Side-chain changes in a minibinder against RraB

The target was RraB, a ribonuclease E inhibitor from bacteria of the Telluria group. The site combined a group of strands, nearby loops and a helical stretch, and it was rich in acidic side chains.

The target sequence, possibly one domain of the protein, was: MAVLNLVEVVVMYKRVETWPDDADGEVLRLLAESGFDFSAEVPIEFNVDVEEWPPGEALLAELRKHYDDVECVEAEDGDRFVQFVVTGRVSYDLVTSVQRAATELAAPFGGWCDSWGANA

The starting binder, with 70 residues and three helices, was: PSREELRRALIEARLRVHREKGMSPVYALRIANRELMREFRDDPEAQEEIIEIFRELKREMEEAEEAARQ

All structures and binding effects here were predicted by computation, and none was measured. Each trial made one change to the incumbent, the best design up to that point.

Trial 1 changed lysine 58 to tyrosine in the binder's third helix, where the lysine formed salt bridges with target Asp49 and Asp114. The change was predicted to impair binding and was dropped. Tyrosine made a hydrogen bond to Asp114, and binder Arg30 picked up a bridge to Asp49, but these apparently did not repay the loss of a positive charge beside acidic residues.

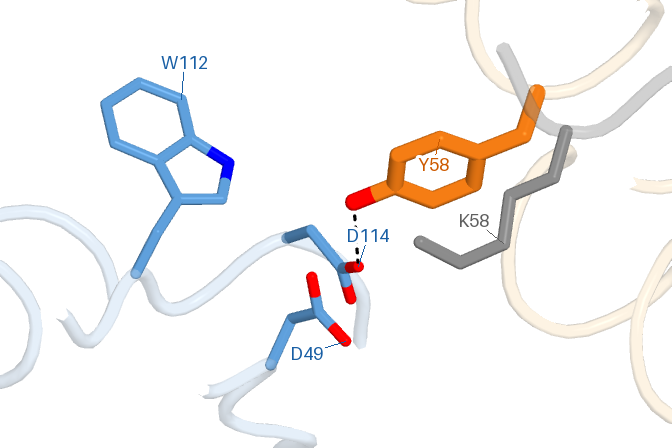
Lysine 58 to tyrosine near target Asp49, Trp112 and Asp114, with the old side chain gray, the new one orange and target residues blue. These views use one predicted model apiece and draw its polar contacts as dashes; only those that persist from model to model count as bonds in the text.

Trial 2 changed tyrosine 27 to alanine in the second helix. The tyrosine hydrogen-bonded to target Glu45 and Gln83 and lay against Glu45, Asn47, Trp116 and Gly117. With alanine installed, the binder was predicted to be far inferior. It could not be placed reliably on the target, probably because a methyl group supplies neither the ring's surface nor its hydrogen bonds.

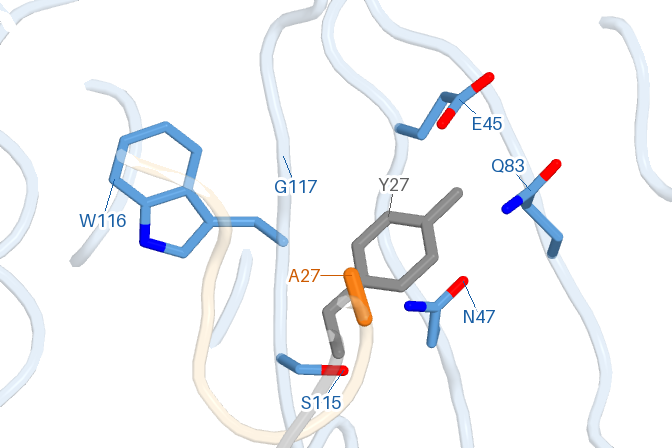
Tyrosine 27 to alanine, overlaid on the incumbent's pose near target Glu45, Gln83 and Trp116.

Trial 3 changed methionine 23 to valine in the loop after the first helix, where methionine only grazed target Val27, Trp116 and Gly117. Valine favored modelled binding, and this variant became the incumbent. It settled against Gly117, while binder Val26 gained contact with target Asp114 and binder Asn33 lost its hydrogen bond to target Asp77. A short, branched side chain may have seated the loop better than a long, flexible one.

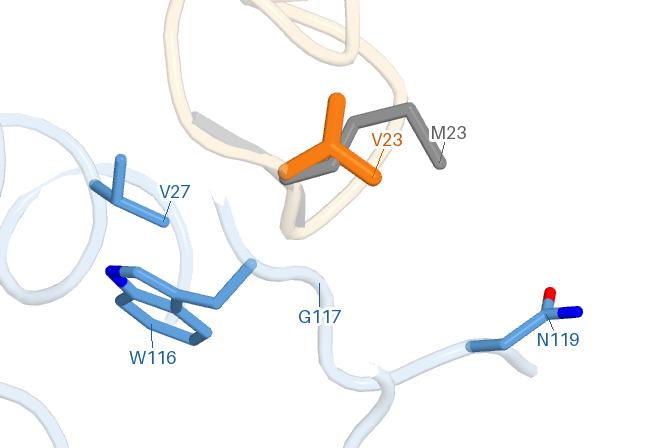
Methionine 23 to valine near target Val27, Trp116 and Gly117.

Trial 4 changed isoleucine 51 to valine, at a third-helix position in faint contact with target Asp77. Predicted binding hardly moved, so isoleucine stayed. Valine made the same marginal contact, suggesting that the extra methyl group did little. Hydrogen bonds appeared elsewhere without evident benefit.

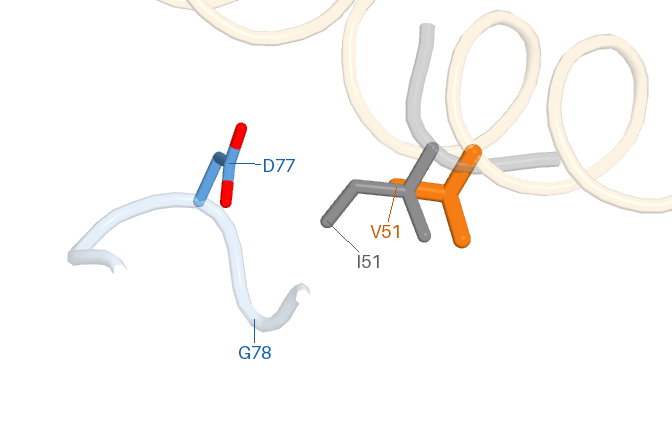
Isoleucine 51 to valine near target Asp77 and Gly78.

Trial 5 changed tyrosine 27 to glutamine, replacing the hydrogen-bond partner of target Glu45 and Gln83. The result was a much poorer binder in the prediction, with no dependable placement. Glutamine can form hydrogen bonds too, so polarity without the ring's reach and rigidity seemed insufficient.

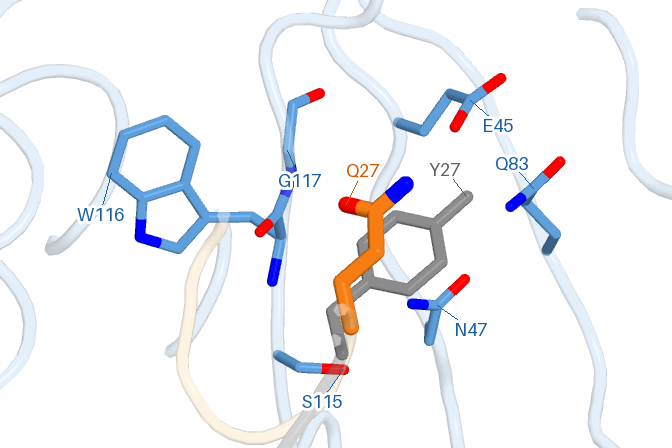
Tyrosine 27 to glutamine, overlaid on the incumbent's pose near target Glu45, Asn47 and Gln83.

Trial 6 again changed tyrosine 27 to alanine, now alongside Val23, removing the ring that rested on target Trp116 and Gly117. This strongly disfavored computed binding and left the complex uncertain. The altered loop evidently could not compensate for the missing tyrosine.

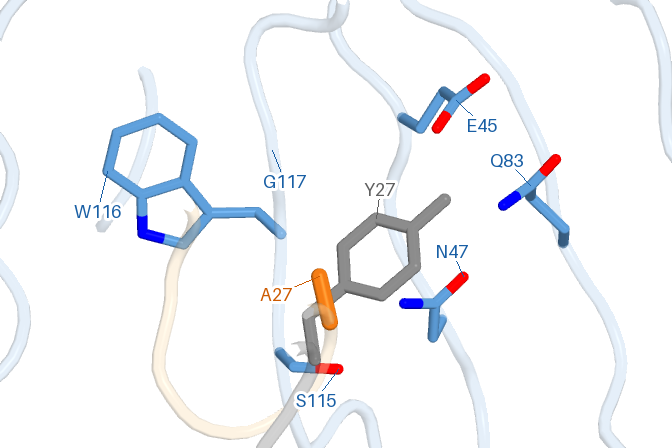
Tyrosine 27 to alanine, overlaid on the incumbent's pose near target Asn47, Trp116 and Gly117.

Trial 7 changed arginine 34 to lysine in the second helix. Arginine held target Asp77 through a salt bridge and a backbone hydrogen bond. The swap left expected binding about level and was not kept. Lysine only brushed Asp77, and binder Gly22 lost a backbone hydrogen bond to target Ala118. Keeping a positive charge near the acidic loop may have been enough.

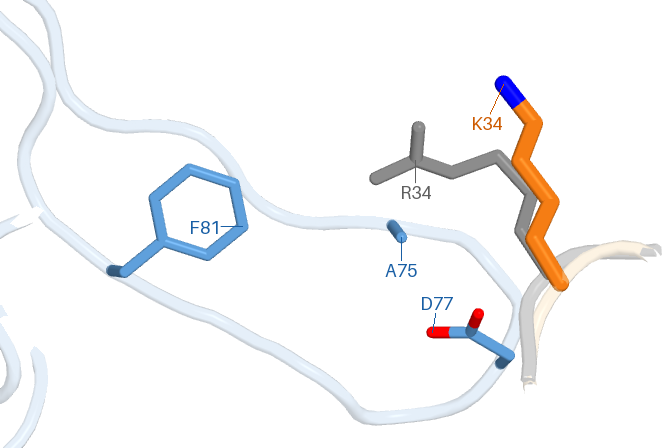
Arginine 34 to lysine near target Ala75, Asp77 and Phe81.

Trial 8 changed valine 26 to glutamate, early in the second helix, where valine sat against target Asp114 and Ser115. With glutamate in place, predicted binding was far worse, and no clear bound arrangement emerged. Pressing a carboxylate toward Asp114 would probably bring both charge repulsion and a cost for shedding water.

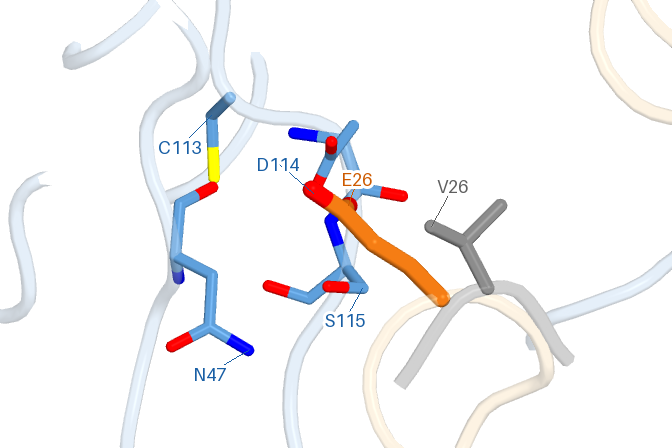
Valine 26 to glutamate, overlaid on the incumbent's pose near target Asp114 and Ser115.

Trial 9 changed arginine 30 to serine in the same helix. Arginine formed salt bridges with target Asp79 and Asp114, leaned on Phe81 and hydrogen-bonded to Ser115. Serine disfavored modelled binding. It offered only a hydrogen bond to Asp79, and although binder Arg34 gained a bridge to that residue, binder Lys58 lost its bridge to Asp114. Spanning these acids likely took both length and charge.

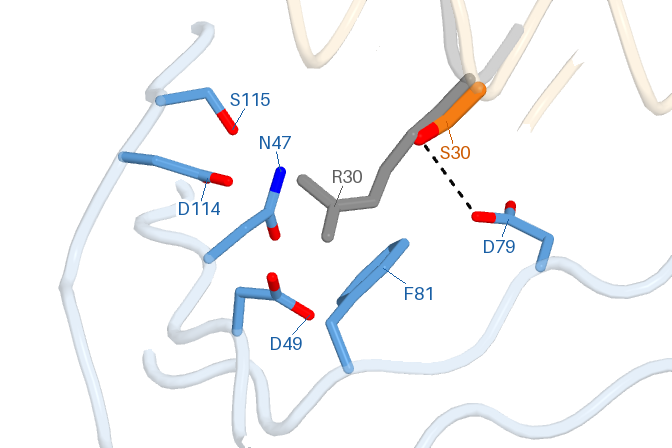
Arginine 30 to serine near target Asp79, Phe81 and Asp114.

Trial 10 changed tyrosine 27 to leucine, exchanging the ring beside target Asn47 and Trp116 for an aliphatic group. This was predicted to impair binding severely, and the binder's position was unresolved. Hydrophobic bulk alone appeared to serve no better than polarity alone.

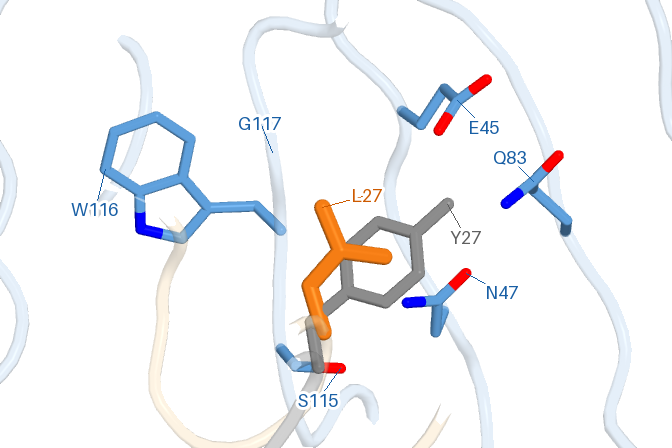
Tyrosine 27 to leucine, overlaid on the incumbent's pose near target Asn47, Gln83 and Trp116.

Trial 11 changed asparagine 33 to tyrosine, at a second-helix position that lightly touched target Asp77 and Asp79. The variant was computed to be an inferior binder. The ring reached target Ala75 and Gly78 and hydrogen-bonded to the Glu76 backbone, but binder Met37 lost contact with Asp77 and binder Lys58 lost its bridge to target Asp114. Accommodating the ring may have disturbed the wider fit.

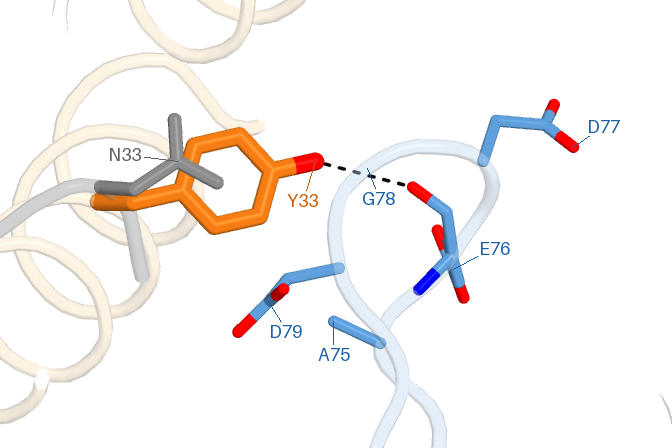
Asparagine 33 to tyrosine near target Ala75, Glu76 and Gly78.

Trial 12 changed arginine 38 to glutamate, reversing a second-helix charge that paired with target Glu76. Its influence on predicted binding was roughly neutral, and arginine stayed. Glutamate made no lasting target contact, while binder Asn33 regained its hydrogen bond to target Asp77. The lost salt bridge was perhaps worth little, as is common for those exposed to water.

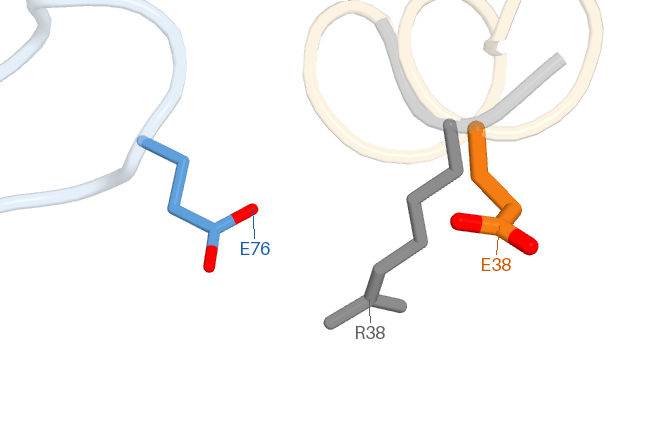
Arginine 38 to glutamate near target Glu76.

Trial 13 changed tyrosine 27 to phenylalanine, deleting only the hydroxyl that bonded to target Glu45 and Gln83. The deletion greatly impaired modelled binding and gave no trustworthy complex. Because the ring remained, the comparison pointed to the hydroxyl's hydrogen bonds as central to this position.

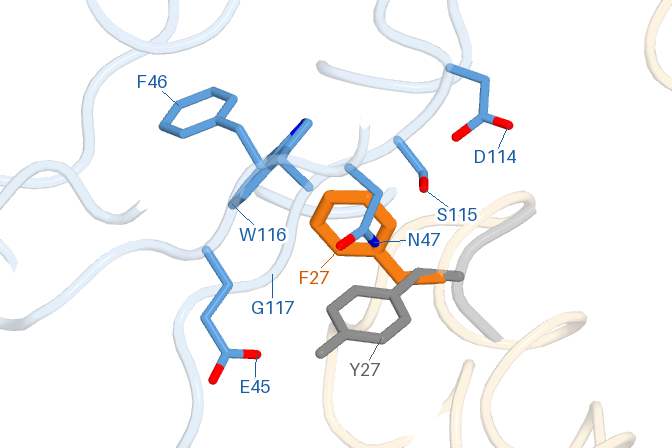
Tyrosine 27 to phenylalanine, overlaid on the incumbent's pose near target Glu45, Asn47 and Trp116.

Trial 14 changed arginine 19 to phenylalanine in the first helix, where arginine scarcely reached target Leu30. With phenylalanine there, the binder was expected to be far weaker, and it could not be positioned with confidence. So slight an original contact did not explain the loss.

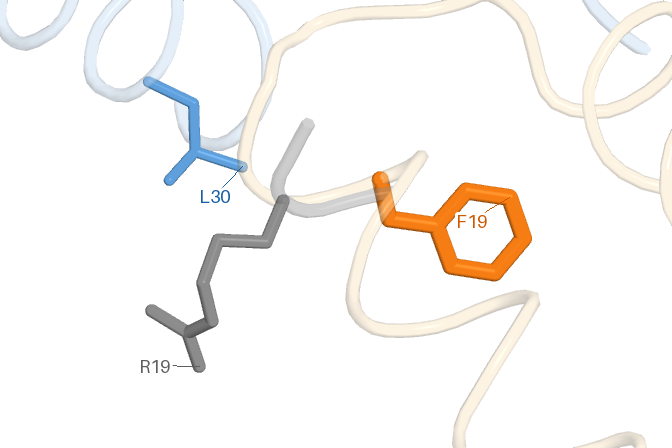
Arginine 19 to phenylalanine, overlaid on the incumbent's pose near target Leu30.

Trial 15 changed methionine 37 to tyrosine in the second helix, where methionine rested on target Asp77. The change strongly favored predicted binding and joined Val23 in a new incumbent. Tyrosine lay across target Glu76 and Asp77 and hydrogen-bonded to the Glu76 backbone. Farther away, binder Val23 and Tyr27 reached target Ala120, and binder Glu62 hydrogen-bonded to target Trp112. The broad ring probably covered the acidic loop better than methionine had.

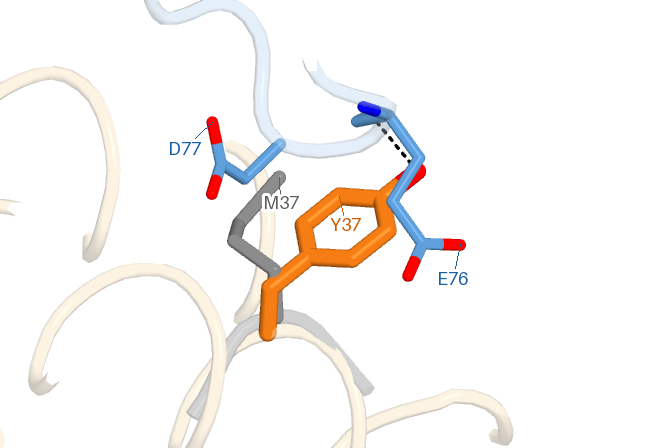
Methionine 37 to tyrosine near target Glu76 and Asp77.

Trial 16 changed alanine 9 to leucine, at a first-helix position with no persistent target contact. Computed binding stayed about the same, so alanine was retained. Binder Arg34 lost its backbone hydrogen bond to target Asp77, but leucine itself remained clear of the target, which likely explained the indifference.

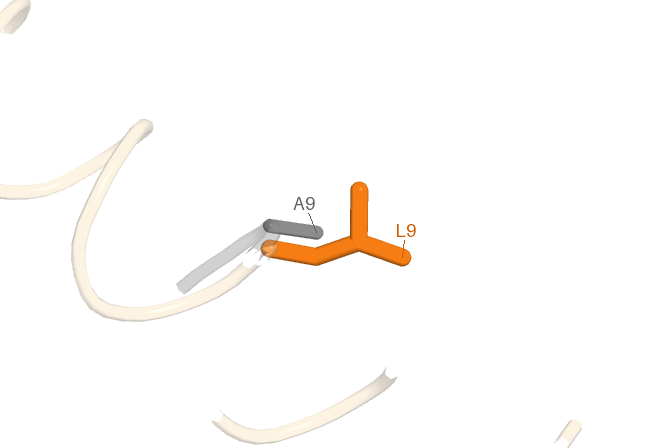
Alanine 9 to leucine, with no target residue close enough to draw.

Trial 17 changed tyrosine 37 to phenylalanine, removing the hydroxyl that bonded to the backbone of target Glu76. The variant was predicted to be a roughly equivalent binder, and tyrosine stayed. Phenylalanine lost the bond but still covered target Glu76 and Asp77. Here the ring seemed to supply the benefit, whereas the same deletion at binder position 27 had been very costly.

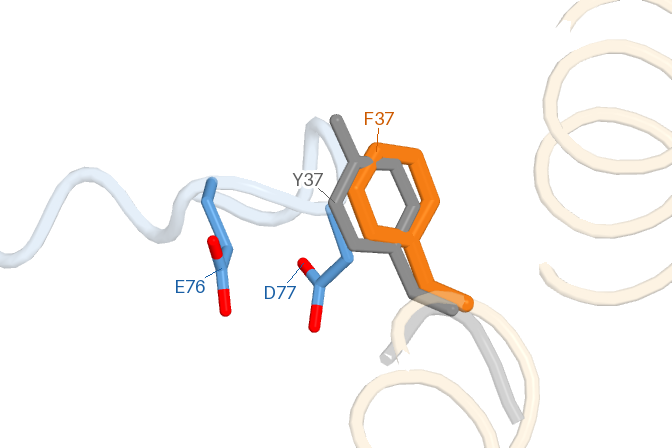
Tyrosine 37 to phenylalanine near target Glu76 and Asp77.

Trial 18 changed tyrosine 27 to isoleucine. The tyrosine still bonded to target Glu45 and Gln83, and its packing now extended to Ala120. Isoleucine heavily disfavored modelled binding, leaving no credible placement. Like leucine, it presumably lacked the shape and the hydroxyl needed to reach those polar partners.

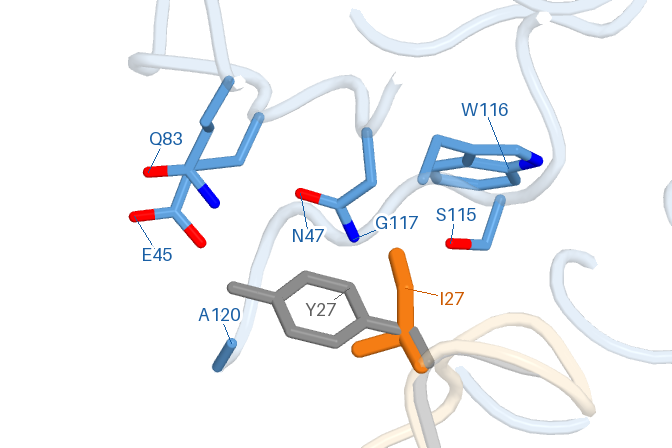
Tyrosine 27 to isoleucine, overlaid on the incumbent's pose near target Glu45, Gln83 and Ala120.

Trial 19 changed glutamate 62 to tyrosine in the third helix. Glutamate touched and hydrogen-bonded to target Trp112 but sat close to the like charges of Asp49 and Asp114. The change was predicted to improve binding and was kept. Tyrosine hydrogen-bonded to both aspartates and lay against Trp112 and Asp114. Trading repulsion for hydrogen bonds probably outweighed the costs at binder Lys58, which lost its bridge to Asp114 and came near target Arg80.

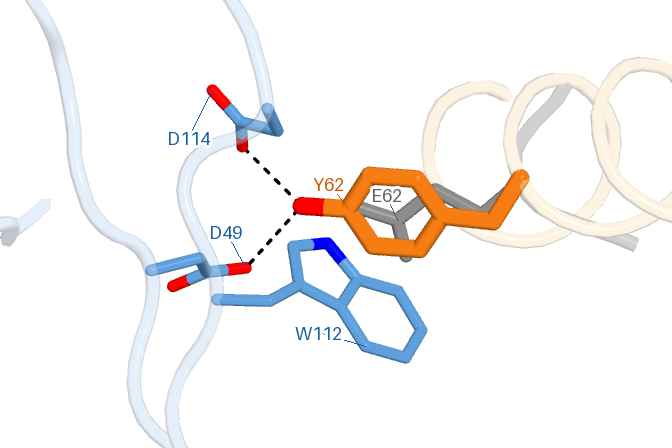
Glutamate 62 to tyrosine near target Asp49, Trp112 and Asp114.

The best design overall carried methionine 23 to valine, methionine 37 to tyrosine and glutamate 62 to tyrosine, and it ranked far above the start in predicted binding.

Its sequence was: PSREELRRALIEARLRVHREKGVSPVYALRIANRELYREFRDDPEAQEEIIEIFRELKREMYEAEEAARQ

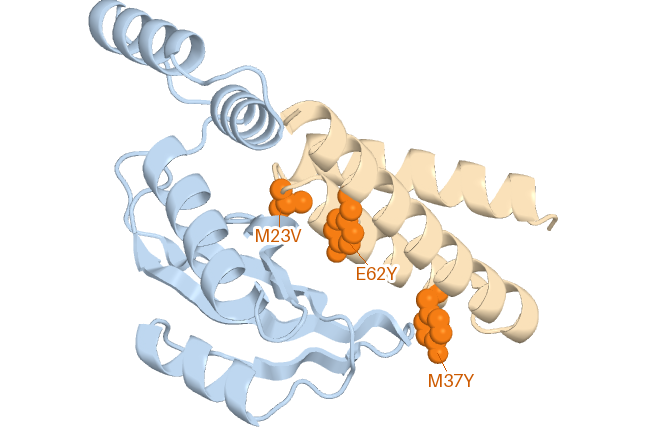
The final complex, with the target pale blue, the binder pale orange and the side chains that differ from the start as orange spheres.

Taken together, the predictions favored a binder anchored by its second helix. Position 27 needed tyrosine, with its hydroxyl reaching target Glu45 and Gln83, and no substitute tried came close. Position 30 did better with a long, positive arginine between target Asp79 and Asp114, position 26 with a small, nonpolar valine, and position 37 with an aromatic ring over target Glu76 and Asp77. Around that core, they favored a compact valine at binder position 23, beside Ser24 and its backbone pairing with target Trp116, along with lysine at 58 and an uncharged, hydrogen-bonding tyrosine at 62.

The predictions argued against acidic side chains at binder positions 26 and 62, both near target Asp114. They also disfavored tyrosine at 33 or 58 and, for unclear reasons, phenylalanine at 19, so aromatic bulk helped only in particular places. Binder positions 9, 34, 38 and 51 tolerated the changes tried but gained nothing from them.